# Designing a minibinder for archaeal ribosomal protein uL13

Target, archaeal large ribosomal subunit protein uL13: MMIVDAEDAIVGRLATDVAKLLLNGETVNVVNAEKGVLSGEPSKTIEKYKNRRNQKDKANPTHSPYLSRRPDLLVKRIIRGMLPFKSPRGMIAFKKLKVYMGVPPTLSLTKKEKLGFKKKDALHSRYITVADLCSRLGYDG

Starting binder: DDEDEEEYEKMKNNPEALAKFIVGFLEMVLEGDLDKEEQIEVFRLWVEVIGDKEFMKKTLKEILKILDEYEKNYPEFVKEQKEVVKEVLKELEQ

Modelled complex:
Amino acid sequence: MMIVDAEDAIVGRLATDVAKLLLNGETVNVVNAEKGVLSGEPSKTIEKYKNRRNQKDKANPTHSPYLSRRPDLLVKRIIRGMLPFKSPRGMIAFKKLKVYMGVPPTLSLTKKEKLGFKKKDALHSRYITVADLCSRLGYDG
Amino acid sequence: DDEDEEEYEKMKNNPEALAKFIVGFLEMVLEGDLDKEEQIEVFRLWVEVIGDKEFMKKTLKEILKILDEYEKNYPEFVKEQKEVVKEVLKELEQ
Repeated sequence: MMIVDAEDAIVGRLATDVAKLLLNGETVNVVNAEKGVLSGEPSKTIEKYKNRRNQKDKANPTHSPYLSRRPDLLVKRIIRGMLPFKSPRGMIAFKKLKVYMGVPPTLSLTKKEKLGFKKKDALHSRYITVADLCSRLGYDG
Repeated sequence: DDEDEEEYEKMKNNPEALAKFIVGFLEMVLEGDLDKEEQIEVFRLWVEVIGDKEFMKKTLKEILKILDEYEKNYPEFVKEQKEVVKEVLKELEQ
């Protein structure tokens, strides 16, 4: 069982590393999901996610991926996108993932894993936190 | 999660459906957060774990078709993503 801290993490890179851990059989708990960042111009990122959420096929309700307004569910969905959908291995791996806002009390004393993914300090671009993005998408807590 | 499982079943054997999902995921997350080399590694991971080389070749070719449709409105995105996809596809065709 591993605890991965998303604070200041570049979410796409965190998701890549978490997916690899899950596929290798690890149980992973991601904490501080709301404190992760998505790189790029904040207004452009907000627009992309609003457009993605509003994208519904009224003529063909195939249930396109709907992005959650909740920070933990948004990050969980991004990690899910990294797992291979065709393989039972990917489905089993996803069931080993738990994502939290903040740090649950039952995990507060557990050592957090140091993964090699780059954090916001490595960015040369602007960024938006998951919390701010979800707030702009309508999440009110 | 039942909706997610149904979506999985549709993509499981359908390269066109998986390609559409991947292009959306690339645009949403990966092109901003990952550099080109990291994106190639993600595709390599998917190829390895899926384990169906021909299915992935078909999926990658469908991605290129979708990117052609977006080229007029999103030329920088399409240019970068075609380079990634073509590199992975070239590796699979060897």

Nothing here is measured in a lab: every structure and every effect on binding is a computed prediction.

## The binder's middle helices

Round 1. Would a binder with Phe21→Leu and Leu45→His be preferred over the starting design, the first reference?

Prediction: No, the reference binds far better. The variant has no reliable placement on the target. In the reference, binder Phe21 rests against target Pro65, Gly81 and Phe85, and binder Leu45 against target Lys20 and Leu23. A smaller side chain at 21 and a more polar one at 45 may both weaken this packing.

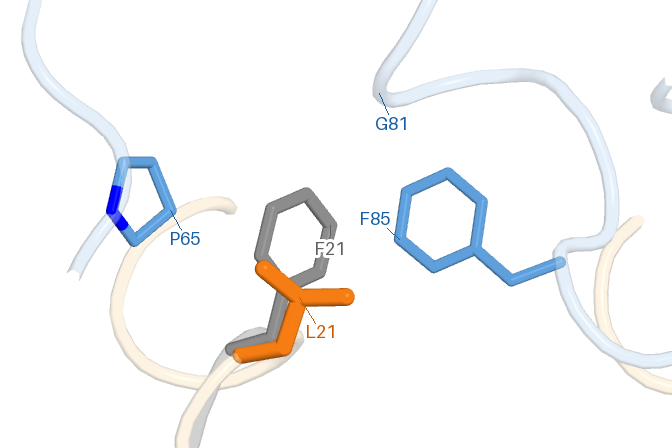
Phe21→Leu overlaid on the reference pose near target Pro65, Gly81 and Phe85, with the old side chain gray, the new one orange and target residues blue. Here and below, any dashes link polar atoms that lie close in one sampled model; the discussion ignores those that don't recur across predictions.

Round 2. True or false: Leu18→Arg, Glu27→Arg and Asp33→Arg together outperform the reference.

Prediction: False, they fall far short. The binding mode becomes uncertain. Binder Asp33 normally hydrogen-bonds to target Gly12, Arg13 and Ser39, a site that may not accommodate a long, positive side chain. Binder Leu18 only grazes target Phe85, while Glu27 makes a backbone hydrogen bond to target Lys48.

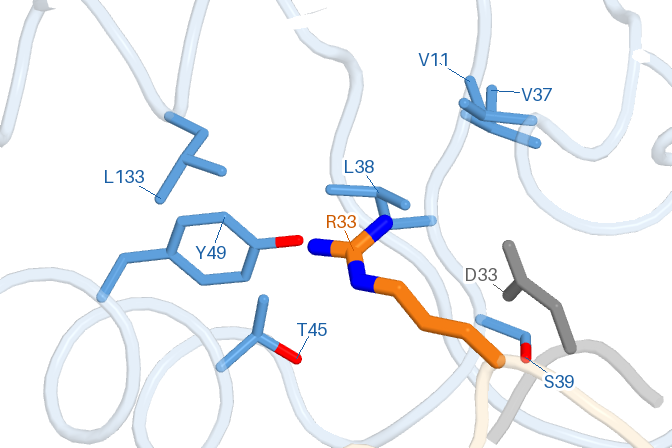
Asp33→Arg overlaid on the reference pose near target Val37, Leu38 and Ser39.

Round 3. Phe21→Tyr with Asp52→Glu: keep, cut or indifferent?

Prediction: Indifferent; binding is about flat. Binder Tyr21 only brushes target Arg80 and Gly81, and Glu52 gives up the aspartate's contact with target Lys86. A salt bridge from binder Asp4 to target Arg77 also goes, so these contacts appear dispensable here.

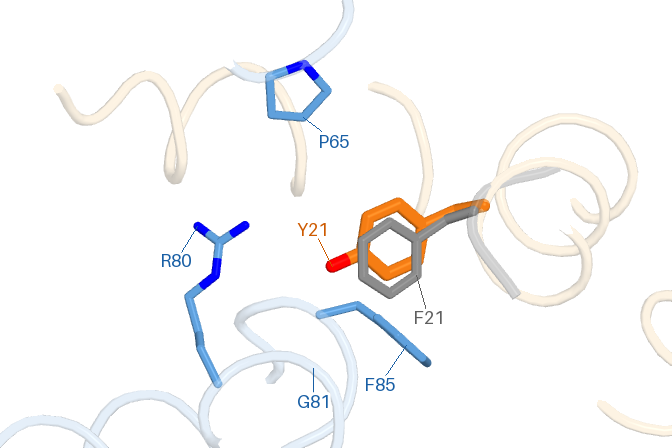
Phe21→Tyr near target Pro65, Arg80, Gly81 and Phe85.

Round 4. If the reference acquires Lys10→Arg, Met28→Val and Asp33→Glu, which way does binding move?

Prediction: Sharply downward, most likely. No convincing complex emerges. Valine may be too short to match binder Met28's packing against target Tyr49 and Arg52, while glutamate keeps the charge at 33 but alters its reach. Binder Lys10 has only a glancing contact with target Thr62 to lose.

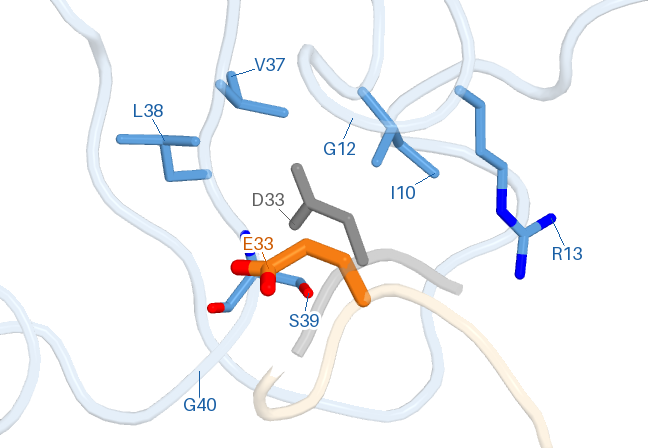
Asp33→Glu overlaid on the reference pose near target Gly12, Arg13 and Ser39.

## Helix 1 and the core of the interface

Round 5. With Glu3→Met, Glu31→Lys and Ile50→Leu, does the binder hold on more firmly?

Prediction: No, about as firmly as before. Binder Met3 gains packing against target Arg77 and Arg80, position 31 stays free, and position 50 trades target Pro84 and Lys86 for Phe85. Binder Asn13 and Asp52 let go of target Lys86, so gains and losses may cancel.

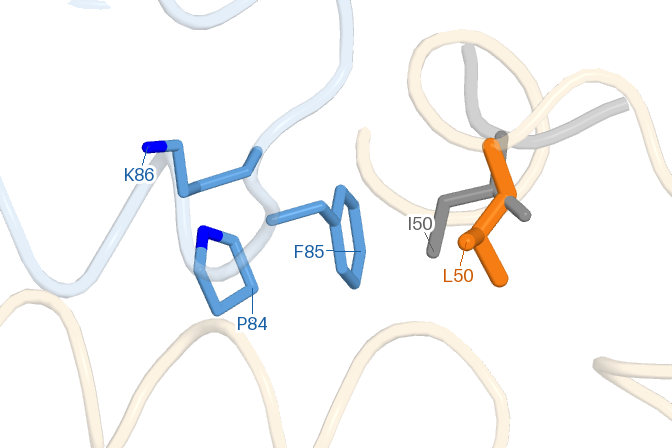
Ile50→Leu near target Pro84, Phe85 and Lys86.

Round 6. Would a variant with Glu6→Lys and Val49→Ser be preferred?

Prediction: No, the reference is far stronger. The variant cannot be placed with confidence. Binder Val49 nestles among target Leu23, Pro84 and Arg89, where a small, polar serine probably fits poorly. Binder Glu6 has no lasting contact, though reversing its charge could also matter.

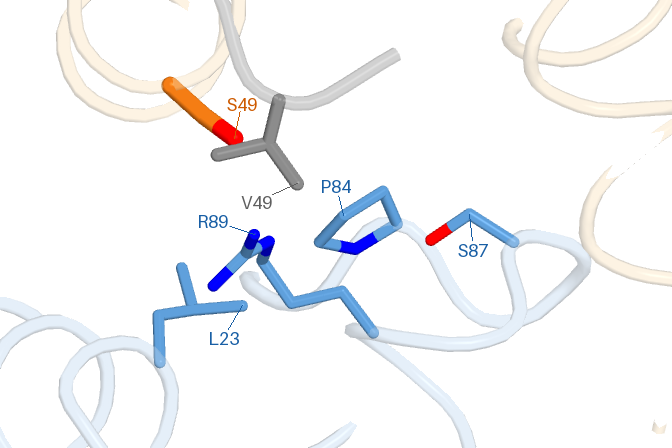
Val49→Ser near target Leu23, Pro84 and Arg89.

Round 7. True or false: Glu7→Leu, Trp46→Arg and Phe55→Trp together beat the reference.

Prediction: False, they underperform badly. No dependable pose remains. Binder Trp46 packs against target Met82 and hydrogen-bonds to its backbone; arginine would put a charge into this hydrophobic contact. In the reference, binder Phe55 touches target Lys86, and Glu7 skims target His63 and Pro65.

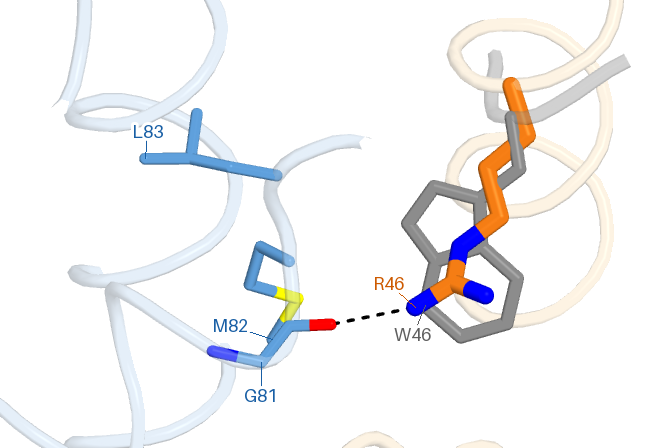
Trp46→Arg near target Gly81, Met82 and Leu83.

Round 8. What is the call on Glu7→Tyr with Asp33→Asn?

Prediction: Cut; binding worsens greatly. The docking is again uncertain. Asparagine has aspartate's size without its charge, which may weaken the hydrogen bonds to the target backbone at Gly12 and Ser39. The bulky binder Tyr7 could contribute too.

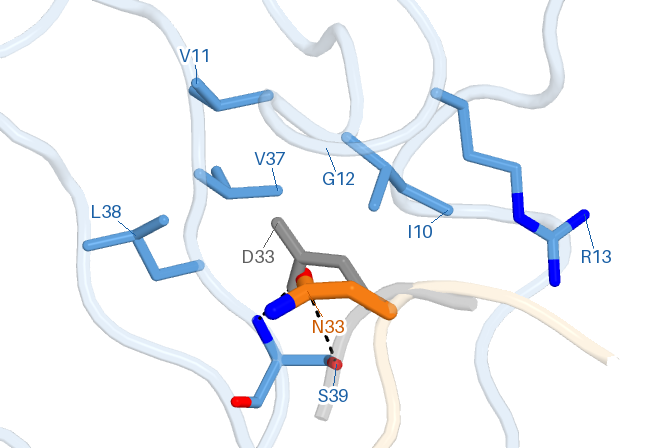
Asp33→Asn near target Gly12, Arg13 and Ser39.

Round 9. Suppose the reference takes Glu7→Leu, Met28→Val and Trp46→Arg. Where does binding go?

Prediction: Far downward, most likely. There is no trustworthy pose to inspect. Binder Met28 and Trp46 pack against separate target patches, at Tyr49 and Met82, so the variant may lose two supports at once.

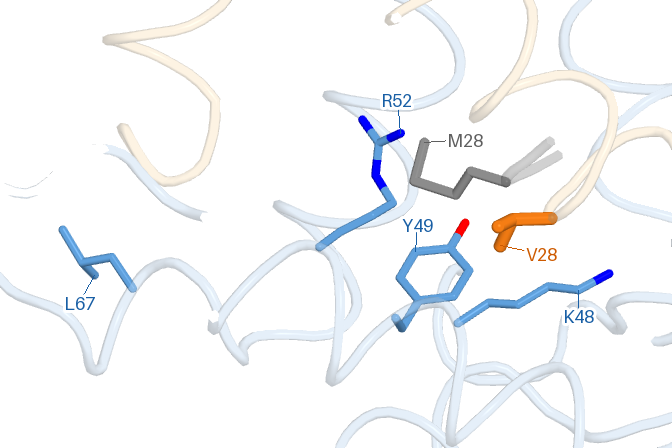
Met28→Val near target Lys48, Tyr49 and Arg52.

Round 10. Does the binder grip more firmly with Glu7→Leu, Leu45→Met and Asn73→Lys?

Prediction: Yes, more firmly. All three carry forward into a new reference. Binder Leu7 packs against target Phe85, a hydrophobic pairing that glutamate lacks. Binder Met45 retains target Leu23 but not Lys20, Lys73 makes no lasting contact, and Glu3 gains a salt bridge to target Arg77. Leu7 is evidently tolerated, which casts suspicion on Trp46→Arg, shared by rounds 7 and 9.

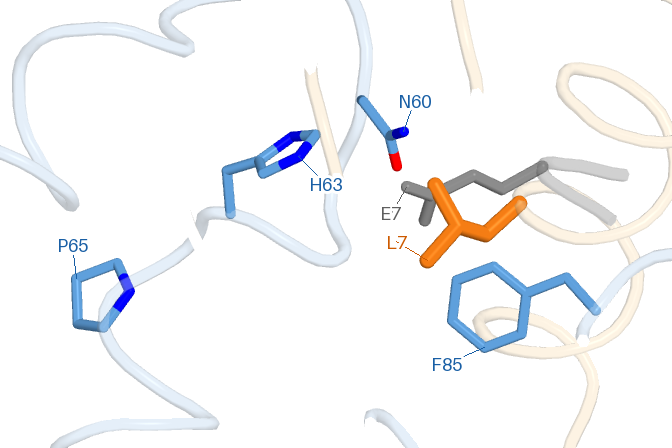
Glu7→Leu near target His63, Pro65 and Phe85.

## Around the target's Phe85 and Ser39

Round 11. Would Asp4→Glu with Leu18→Tyr be preferred over this reference?

Prediction: Yes, it binds better. Both changes join the reference. Binder Glu4 preserves the salt bridge to target Arg77 but drops the packing against Arg80. Binder Tyr18 reaches target Phe85, which Leu18 does not steadily touch, while Leu7 loses that contact. The added aromatic packing may help, though neither change is tested alone.

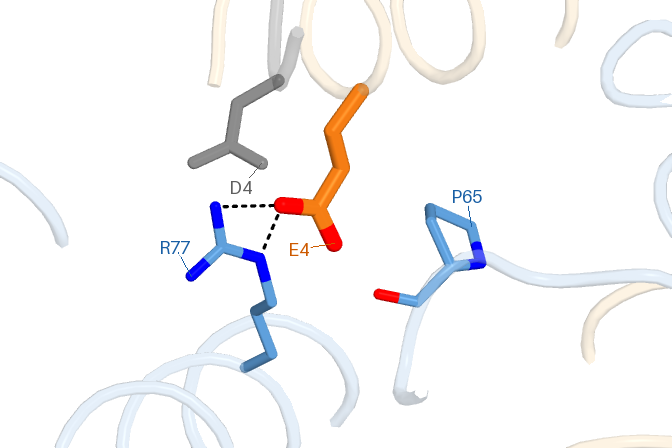
Asp4→Glu near target Pro65 and Arg77, with the old binder overlaid on the new pose.

Round 12. True or false: Lys12→Glu, Met28→Gln and Gly32→Arg together outperform the reference.

Prediction: False, they do much worse. Binder Glu12 scarcely reaches target Lys86. Binder Gln28 hydrogen-bonds to target Tyr49 but loses Lys48 and Arg52. Binder Arg32 adds contacts with target Ser39, while neighboring Asp33 loses a backbone hydrogen bond there. The new polar contacts apparently fail to repay what is lost.

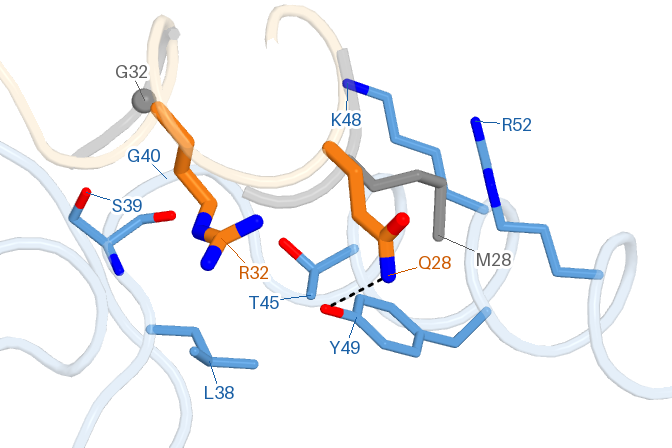
Met28→Gln and Gly32→Arg near target Ser39, Lys48, Tyr49 and Arg52.

Round 13. Keep, cut or indifferent on Phe21→Leu, Asp33→Glu and Ile50→Met?

Prediction: Cut; binding drops steeply. The binder shifts on the target. Its Leu21 loses target Gly81 and Phe85, and Met50 keeps target Pro84 but not Lys86. Binder Glu33 retains most of aspartate's hydrogen bonds, so any cost may lie in the geometry needed to make them.

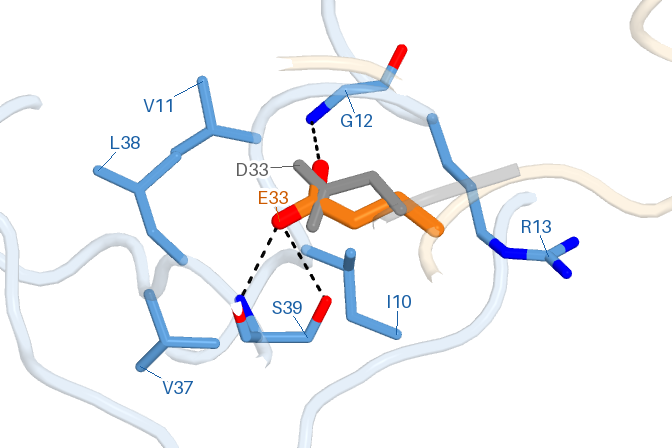
Asp33→Glu near target Ile10, Gly12, Arg13 and Ser39.

Round 14. If the reference gains Met11→Leu, Lys20→Arg and Ile50→Val, which way does binding move?

Prediction: Upward, most likely. All three enter the reference. Binder Leu11 adds target Lys86 to its contact with Phe85, Val50 keeps Lys86 but leaves Pro84, and Arg20 only skirts target residues 60 to 62. Binder Leu7 regains target Phe85 and Glu5 meets target Met91, suggesting that helix 1 sits more snugly.

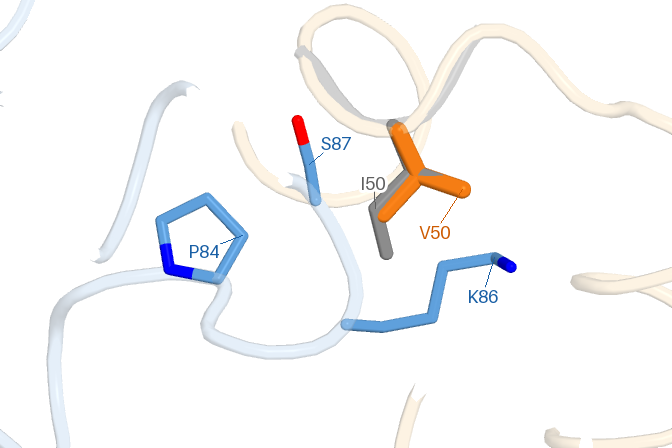
Ile50→Val near target Pro84, Lys86 and Ser87.

## Helices 1 and 2 along the target's Arg77 to Lys86

Round 15. Would Leu7→Asp, Phe25→His and Met28→Asp give a firmer hold?

Prediction: No, a far weaker one. The variant finds no credible pose. Three hydrophobic binder residues turn polar: Leu7 against target Arg80 and Phe85, Phe25 against target Ile78, Gly81 and Met82, and Met28 against target Tyr49 and Arg52. Nearby arginines apparently cannot make up for the lost packing.

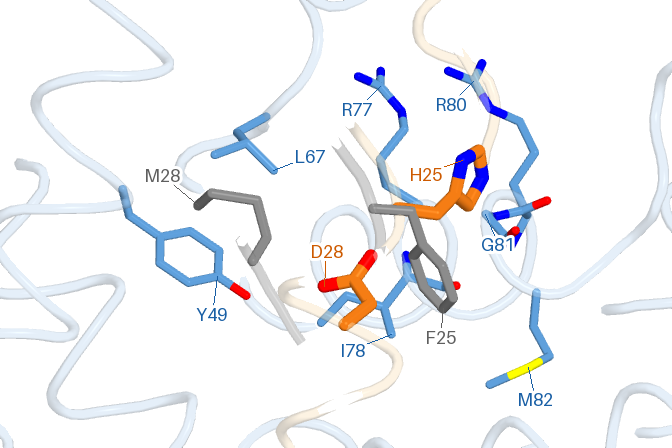
Met28→Asp and Phe25→His overlaid on the reference pose near target Tyr49, Ile78, Gly81 and Met82.

Round 16. Would Glu3→Trp, Lys12→Gln and Glu31→Trp be preferred over the reference?

Prediction: No; neither binds clearly better. Binder Trp3 replaces salt bridges to target Arg77 and Arg80 with packing, and Trp31 forfeits a salt bridge to target Lys48. Binder Gln12 keeps the backbone hydrogen bond to target Lys86. As in round 5, the charges at 3 and 31 look negotiable.

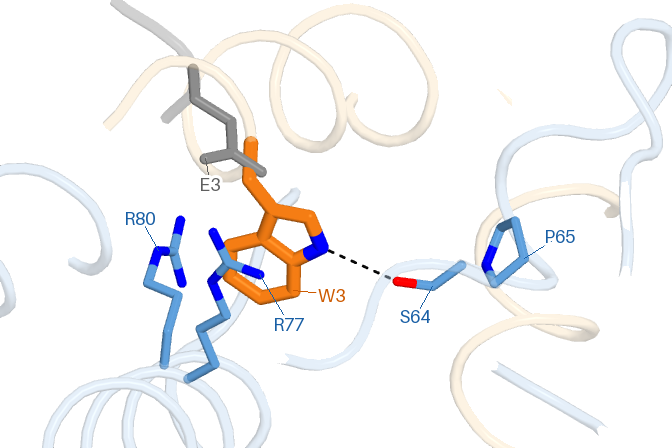
Glu3→Trp near target Arg77 and Arg80.

Round 17. True or false: Glu5→Ala, Tyr8→Phe and Lys12→Trp together outperform the reference.

Prediction: False, they underperform. Binder Ala5 loses target Met91, and Phe8 leaves target Lys86, Ser87 and Pro88 for Tyr66. Binder Trp12 swaps the hydrogen bond to target Lys86 for packing against Pro84 and Phe85. With binder Glu3's salt bridges also gone, helix 1 seems to settle less favorably.

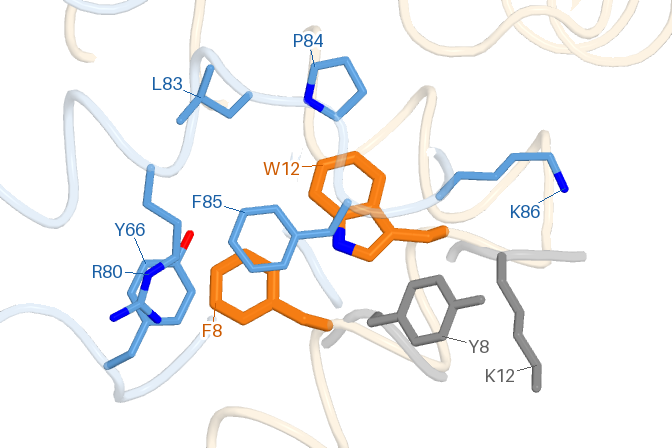
Tyr8→Phe and Lys12→Trp near target Tyr66, Pro84, Phe85 and Lys86, with the old binder overlaid on the new pose.

## The whole interface

The best design comes from round 14 and is predicted to bind far better than the start. It carries Asp4→Glu, Glu7→Leu, Met11→Leu, Leu18→Tyr, Lys20→Arg, Leu45→Met, Ile50→Val and Asn73→Lys.

Final binder: DDEEEELYEKLKNNPEAYARFIVGFLEMVLEGDLDKEEQIEVFRMWVEVVGDKEFMKKTLKEILKILDEYEKKYPEFVKEQKEVVKEVLKELEQ

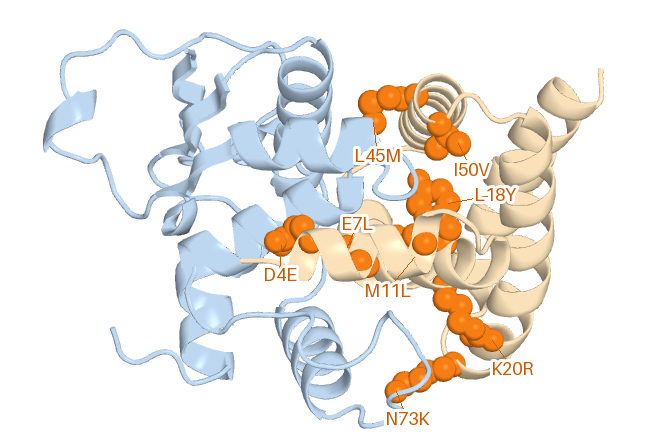
The final complex, with the target pale blue, the binder pale orange and side chains that differ from the start as orange spheres.

What does this target want from a binder? Changes always come in groups, so each preference is an inference.

The predictions favor a hydrophobic center: binder Phe25 and Trp46 against target Met82, Met28 against target Tyr49, Met45 and Val49 against target Leu23, and an aromatic ring at binder position 21. They also favor Asp33 beside target Gly12, Arg13 and Ser39, since every variant with Arg, Glu or Asn there fares far worse.

The predicted gains come with packing around target Phe85 and Lys86, from binder Leu7, Leu11 and Tyr18. An acid at binder position 4 suits target Arg77 and Arg80, while positions 3 and 31 are permissive.

The predictions argue against replacing Asp33 or Met28, shrinking Phe21 to leucine, or putting polar or charged side chains at binder positions 25, 45, 46 and 49.